# Editing a nanobody against an Amygdaloideae ankyrin repeat protein

The target is an ankyrin repeat family protein from Amygdaloideae, possibly a single domain of it: MATDLEDEHIVEELVQLMSEEDLELKDNEGWTALALAAQRGNIKMVECMVRKSKKILSIPTEEENMTPILHASINEHWDVVDYLYSVTPLQDLMPEKGPYGATLLRNFIIGMKFGSLPSKI

The starting nanobody, numbered sequentially along the chain: QVQLVESGGGLVQAGGSLRLSCGASGTTRNIYTRGWYRQASGKQRELVASINSFGQLKYADSVKGRFTISRDNAKNTVYLQMNSLKPEDTAVYYCKANQVIRDRRLKYWGQGTQVTVSS

Structure prediction before any mutation:
């Protein structure tokens, strides 16, 4: 495993080489690269990927049916949650949209970021 | 380090009902989804029903309207209520849990419980 600084630099370079379509691909377990980065709390990787593609914000993992912001929230990566909330289209945050409207609000209340989510709705 | 234990299987007449239970123990944090799968003799294992940590449900088309998945978080248990059973529902039923800890995506299976539906 590379050192933290080399690992971060190498990862950023690999994301730069990936097409938007590459970022939409799911691995053998149904996860996108963004979902993995969000679950791990890797804010720099998350930012790099989202700068390249906005579509990946709404791609849920297959078995879990969870978008990247939900993966970050269940793992209490509040910096990633805040970032993803700021860049996620409002319609993907609405309660009527799949698994994460009301559930995301519940997780924000638990994470004490209450003001961020309601201001966008 | 998650252990899953199924119960509630057995022999039942067509049109009858059974309720399966799957208790989870061990290090159960970060379990993102729980589900029931079944495998009939000579066939591949297939999803029957699942529930994620946010309460979203999935059902196989063949069981919709007849089967209901639910959970009791206090008991760390997931249930499958199976109504209007048909001989084609005969299978070994397995519960599954998906856990993600850091960089490892872990999957746990119960040992299975036999459901046999007689005509």
């Amino acid at each position: 495993m590379a050192t933290d600084l080399e690992d971060e630099h190498i990862v950023e370079e690999l994301v730069q080489l990936m097409s938007e379509e590459d970022l939409e691909l799911k691995d053998n377990e149904g996860w996108t690269a963004l979902a993995l980065a969000a679950q791990r709390g890797n804010i720099k990787m998350v930012e790099c990927m989202v700068r390249k593609s906005k579509k990946i914000l709404s791609i849920p993992t297959e078995e879990e049916n969870m978008t990247p912001i939900l993966h970050a929230s269940i793992n209490e990566h509040w910096d990633v949650v805040d970032y993803l909330y700021s860049v996620t289209p409002l319609q993907d945050l609405m309660p009527e949209k799949g698994p994460y409207g009301a559930t995301l609000l519940r997780n924000f209340i638990i994470g004490m970021k209450f003001g961020s989510l309601p201001s966008k709705i | 380090q998650v252990q899953l234990v199924e119960s509630g299987g057995g022999l039942v007449q067509a049109g009858g009902s059974l309720r399966l239970s799957c208790g989870a123990s061990g290090t159960t944090r970060n379990i993102y989804t729980r589900g029931w799968y079944r495998q009939a003799s000579g066939k591949q294992r297939e999803l029957v029903a699942s529930i994620n940590s946010f309460g979203q449900l999935k059902y196989a088309d063949s069981v919709k309207g007849r089967f209901t998945i639910s959970r009791d978080n206090a008991k760390n248990t997931v249930y499958l209520q199976m109504n209007s059973l048909k001989p084609e529902d005969t299978a070994v039923y397995y519960c599954k849990a998906n856990q993600v800890i850091r960089d490892r995506r872990l999957k746990y299976w119960g040992q299975g419980t036999q459901v046999t539906v007689s005509s």

All structures and effects on binding described here come from computational prediction, not from laboratory measurement.

## The binder's CDR loops

Q: What does R105D, in the binder's CDR3, do to the starting design?

A: It is predicted to impair binding severely. Binder R105 forms salt bridges with target D27 and E29 and lies against W31 and L36. The variant cannot be placed on the target reliably, so its contacts are unknown, but a short, negative side chain would probably be repelled by this acidic patch. The starting design remains the parent sequence.

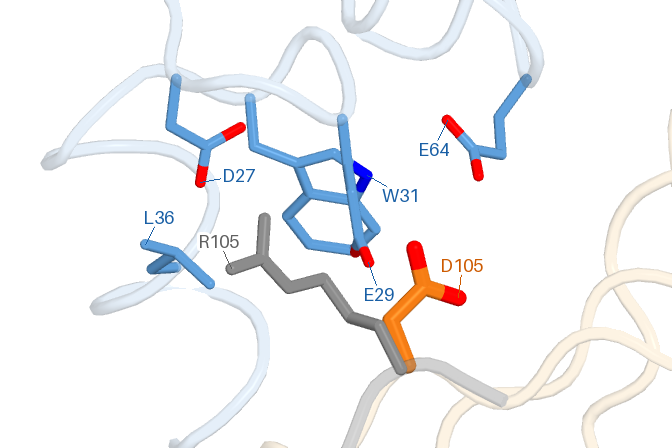
R105D laid onto the earlier pose near target D27, E29, W31 and L36, with the old side chain gray, the new one orange and target residues blue. Dashes in these pictures mark polar contacts in a single prediction; only those that persist from model to model count as bonds in the text.

Q: How does a variant combining Y32W and T33I in CDR1 with S53T and F54G in CDR2 fare?

A: It ranks far worse and is dropped. In the parent sequence, binder Y32 sits among target W31, Q39, E64, H71 and I74 and hydrogen-bonds to N75. Binder T33 rests on target E64, S53 grazes I74, and F54 covers M66, L70, I74 and T103. The variant has no dependable pose. Disturbing both aromatic residues is a plausible cause, but no single edit can be blamed.

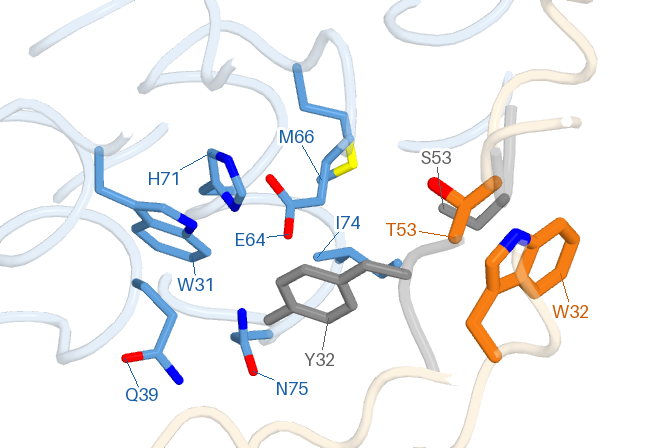
Y32W and S53T laid onto the earlier pose, with target W31, Q39, E64, H71, I74 and N75.

Q: What happens with T28I in CDR1 and R104I in CDR3 together?

A: The pair is predicted to improve binding and is carried forward. Neither position touches the target consistently, before or after. Elsewhere, binder Y37 gains a hydrogen bond to target E63, while binder S50 and N52 bond to the backbone of target E63 and N65. Binder Y32 leaves target W31, and R105 loses D27 and L36. The effect may be indirect, through loop shape, and neither edit can be credited alone.

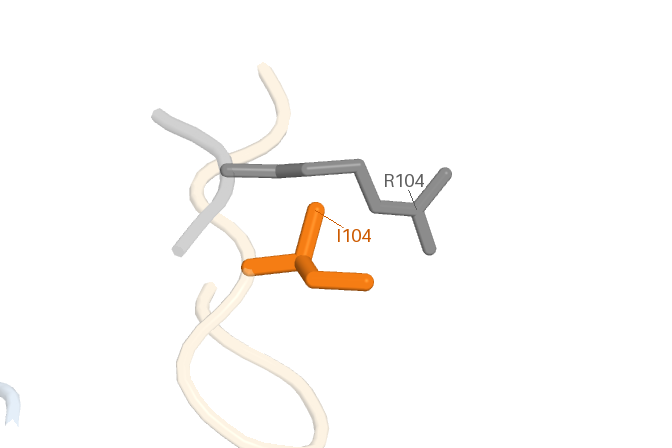
R104I, with no target residue close enough to be drawn.

## CDR3 beside target Q39 and N75

Q: How does D103S compare with the parent sequence?

A: It ranks better and is kept. Binder D103 hydrogen-bonds to target H77 and, through its backbone, to Q39; serine does the same. The contacts therefore do not explain the gain, though a neutral hydroxyl may be cheaper to shield from water than a carboxylate.

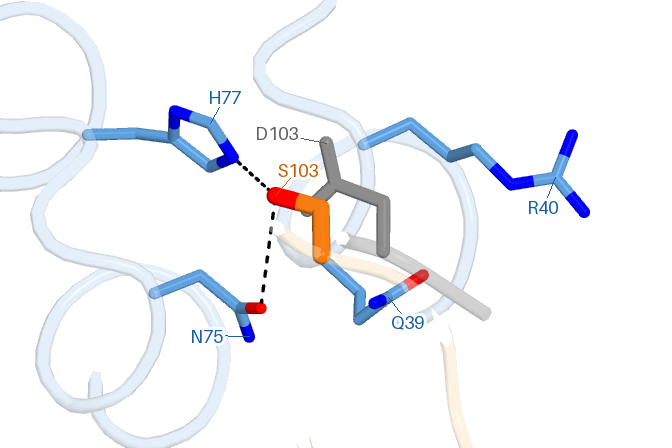
D103S with target Q39, R40, N75 and H77.

Q: What follows from V100S, in the same loop?

A: The edit is computed to be favorable and joins the parent sequence. Valine only brushes target Q39, I74 and N75, whereas serine hydrogen-bonds to Q39 and N75. Binder N98 also gains a bond to target E64, and S103 to the backbone of Q39. A hydroxyl seems to suit these amide neighbors, which valine's methyl groups cannot hydrogen-bond with.

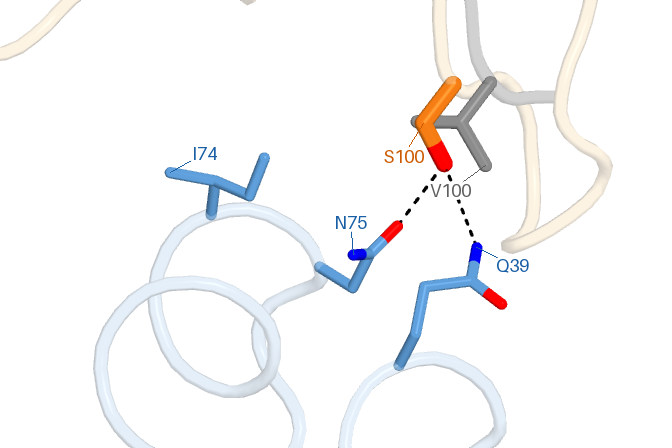
V100S with target Q39, I74 and N75.

## CDR2 near target M94

Q: What is the effect of Q56I?

A: It is predicted to be helpful and is retained. Binder Q56 lies against target Y100, while isoleucine settles against N65, M94 and E96. Binder F54 trades target T103 for M94 and F108, and the backbone of binder L57 bonds to target N65. The branched, nonpolar side chain probably helps CDR2 cover more hydrophobic surface.

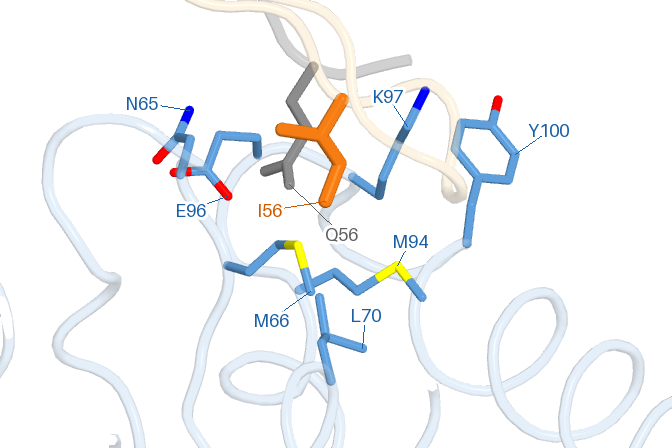
Q56I with target N65, M94, E96 and Y100.

## Positions across the three loops

Q: What does R105I do in CDR3?

A: It is predicted to impair binding strongly, so arginine stays. Isoleucine preserves the contacts with target W31 and Q39 but cannot form the salt bridge with E29. This suggests that nonpolar contact alone is insufficient here.

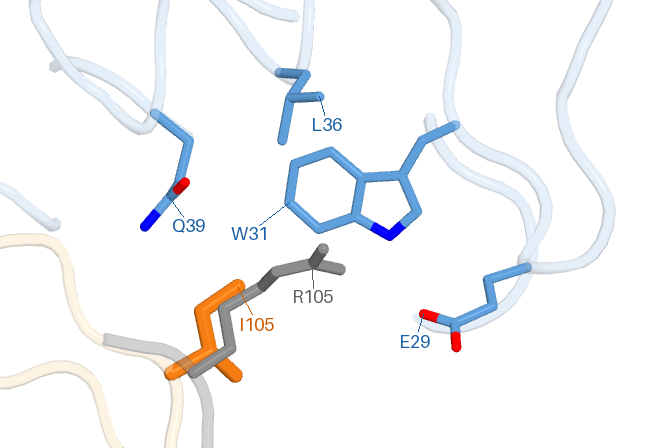
R105I with target E29, W31, L36 and Q39.

Q: Does N30G, in CDR1, change anything?

A: It is predicted to be harmless, with no clear benefit, and the parent sequence is unchanged. Neither asparagine nor glycine holds a lasting contact with the target, so there is apparently little to lose or gain.

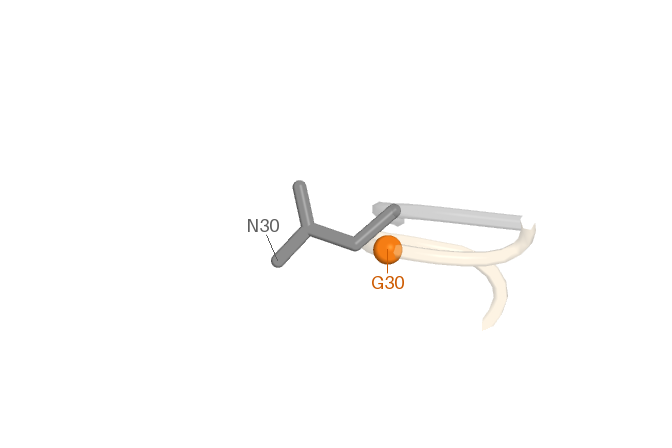
N30G, with no target residue near enough to be drawn.

Q: How does F54G fare on its own?

A: The variant ranks far worse and is discarded. Binder F54 covers target M66, L70, I74, M94 and F108, whereas glycine only skims T103. The pose shifts, and binder I56 loses target M94. The ring appears to anchor CDR2 in a hydrophobic patch. Its loss could have contributed to the earlier combined variant's result too.

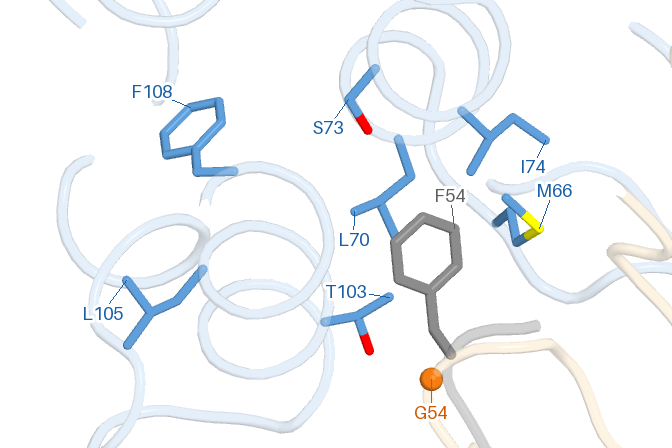
F54G with target M66, L70, I74, T103 and F108.

## CDR3 from position 98 to 105

Q: What if S103D returns the aspartate to CDR3?

A: This is computed to be highly unfavorable, and serine stays. Aspartate lies against target R40 but loses serine's hydrogen bonds with Q39 and H77. Binder R102 gains a backbone bond to target Q39, while F54 loses M94, and L57 and K58 lose N65. Both directions of the swap favor serine, perhaps because it fits this polar site without straining the rest of the interface.

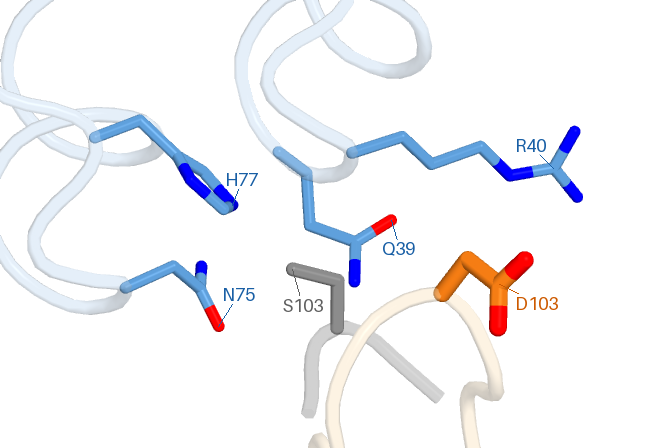
S103D with target Q39, R40, N75 and H77.

Q: What comes of R105W?

A: It is predicted to be very harmful and is not adopted. Tryptophan keeps target W31 and reaches E64, M66, H71 and I74, but gives up Q39 and the E29 salt bridge. Binder N52 gains a bond to the backbone of target N65, while S50 loses its bond to E63, and L57 and K58 lose N65. Broader contact does not seem to replace the charge pairing.

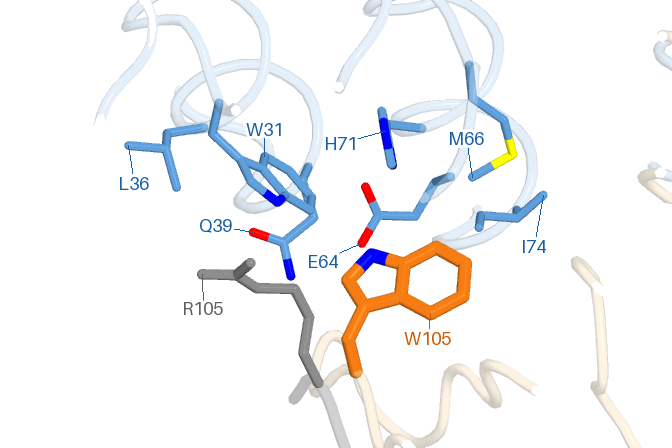
R105W with target W31, Q39, E64, M66, H71 and I74.

Q: And R105A?

A: Alanine ranks far worse than the parent sequence, which stands. It loses target E29 and W31 and hardly reaches Q39, and binder S103 loses its bond to the Q39 backbone. Acidic, branched, aromatic and small replacements all lack arginine's positive charge, the likeliest common explanation.

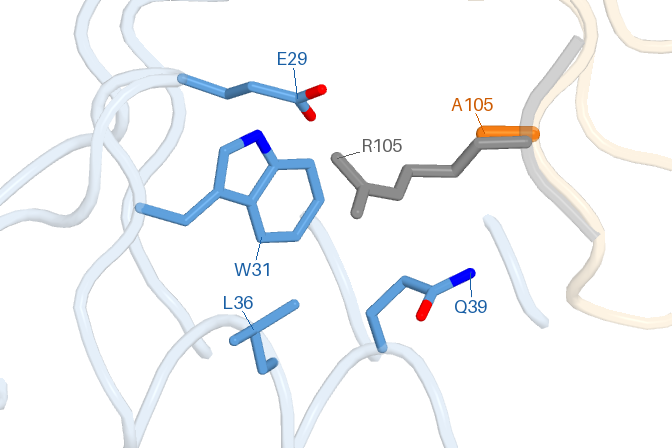
R105A with target E29, W31, L36 and Q39.

Q: What does N98A do?

A: Binding is predicted to be greatly impaired, and the edit is left out. Binder N98 hydrogen-bonds to target E63, while alanine makes no stable contact. The target's carboxylate probably needs a polar partner at this position.

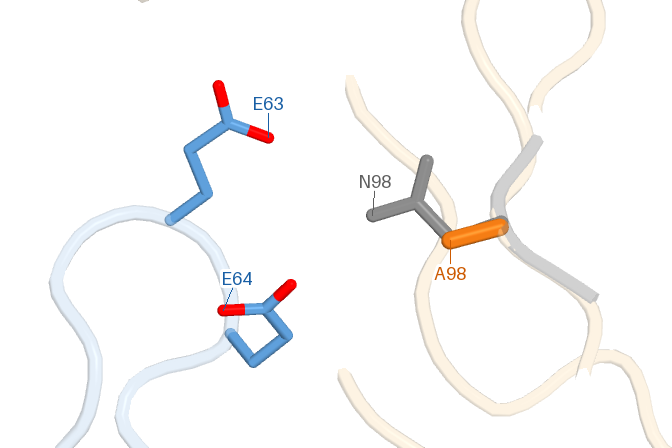
N98A with target E63 and E64.

## Around target E63, E64 and the C-terminal tail

Q: How do N30G and T33F in CDR1, S53A in CDR2 and N98K in CDR3 perform together?

A: The variant ranks better and becomes the parent sequence. Binder K98 replaces a hydrogen bond to target E63 with salt bridges to E63 and E64. Binder F33 lies against both glutamates, where threonine met only E64. Binder G30 now grazes target S119 and K120, and A53 grazes I74, F108 and I121. Some contacts go: binder Y37 no longer nestles against target E63, and S50 and L57 lose their bonds to E63 and N65. Lysine is a natural match for the acidic loop, but its share of the gain is not isolated.

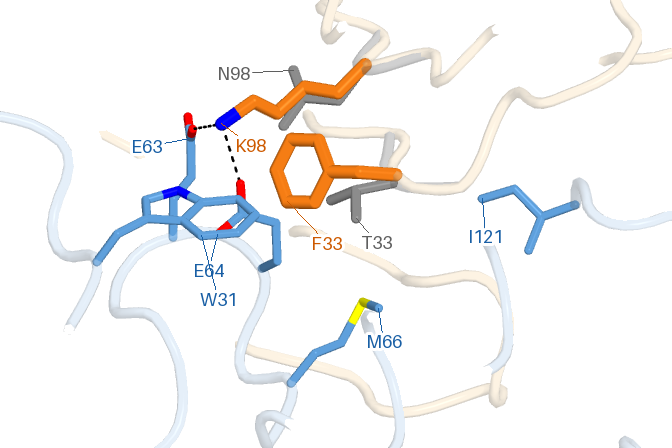
N98K and T33F with target W31, E63, E64, M66 and I121.

Q: What happens when G30N restores the asparagine?

A: The variant ranks about the same, so glycine is kept. A faint contact with target S119 and K120 becomes a backbone-to-backbone hydrogen bond with S119, without a clear predicted benefit. Glycine and asparagine again look interchangeable, suggesting that the previous gain came from the other edits.

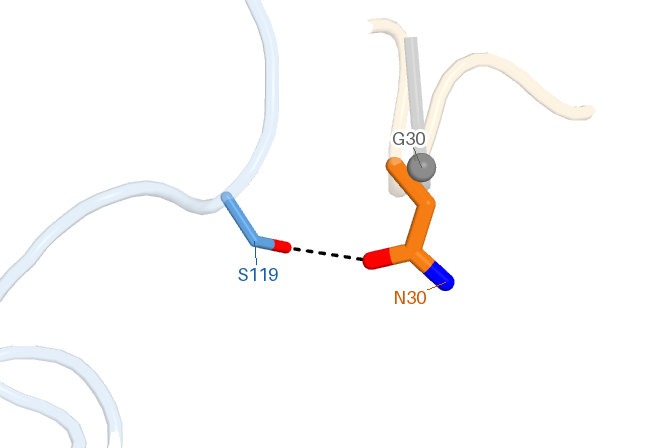
G30N with target S119.

Q: What is the result of combining G30E, F54Y, S100K and R105W?

A: The set is computed to be strongly unfavorable and is dropped. Binder E30 only brushes target K120. Binder Y54 keeps target M66 and L70, meets T103 and bonds to the backbone of L70 and I74, but loses M94 and F108. Binder K100 retains the bond to target N75. Binder W105 touches only target Q39, losing W31 and the E29 salt bridge, although arginine's closeness to the like-charged R40 also disappears.

The pose shifts: binder N52 gains a bond to the backbone of target N65 and K58 a salt bridge with E62, while Y32 loses M66 and I56 loses N65 and E96. R105W is a suspect, having ranked far worse alone, but the other edits cannot be judged separately.

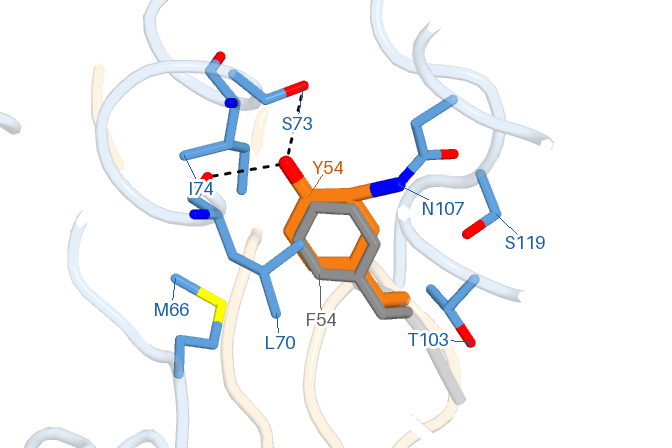
F54Y with target M66, L70, I74 and T103.

## The resulting design

The best design carries T28I, N30G, T33F, S53A, Q56I, N98K, V100S, D103S and R104I. It ranks far better than the start, and its interface is predicted with confidence.

Its sequence is: QVQLVESGGGLVQAGGSLRLSCGASGTIRGIYFRGWYRQASGKQRELVASINAFGILKYADSVKGRFTISRDNAKNTVYLQMNSLKPEDTAVYYCKAKQSIRSIRLKYWGQGTQVTVSS

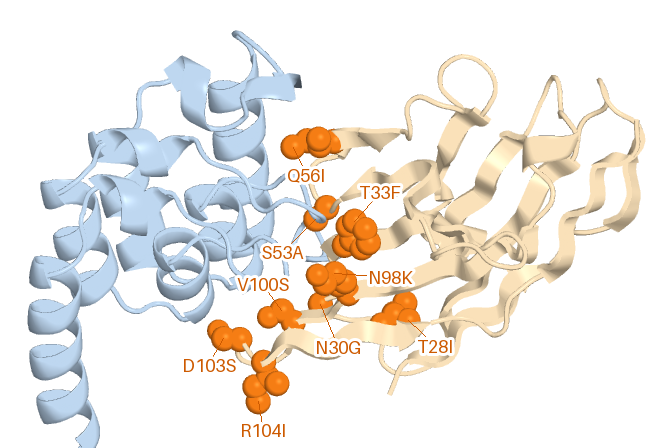
The whole final complex, with the target pale blue, the binder pale orange and side chains that differ from the start as orange spheres.

## What this target wants from a binder

The predictions favor positive and polar side chains facing the target's acidic loops. Binder R105 pairs with target E29 while lying against W31 and Q39, and binder K107 also pairs with E29. Binder K96, K98 and Y37 engage target E63, with K98 reaching E64 as well. Position 98 appears to need a hydrogen-bond donor or a positive charge.

For the hydrophobic patch of target M66, L70, I74, M94 and F108, they favor phenylalanine at binder 54, supported by isoleucine at 56. Binder Y32 and F33 add aromatic cover around target E64, though neither is tested alone. Beside target Q39, N75 and H77, small neutral hydroxyls are preferred: serine at binder 100 and 103. Binder CDR1 also meets the target's K120 and I121, and position 30 accepts glycine or asparagine.

The predictions argue against replacing binder R105 with an acidic or nonpolar residue, removing the ring at 54, placing alanine at 98, or putting aspartate at 103.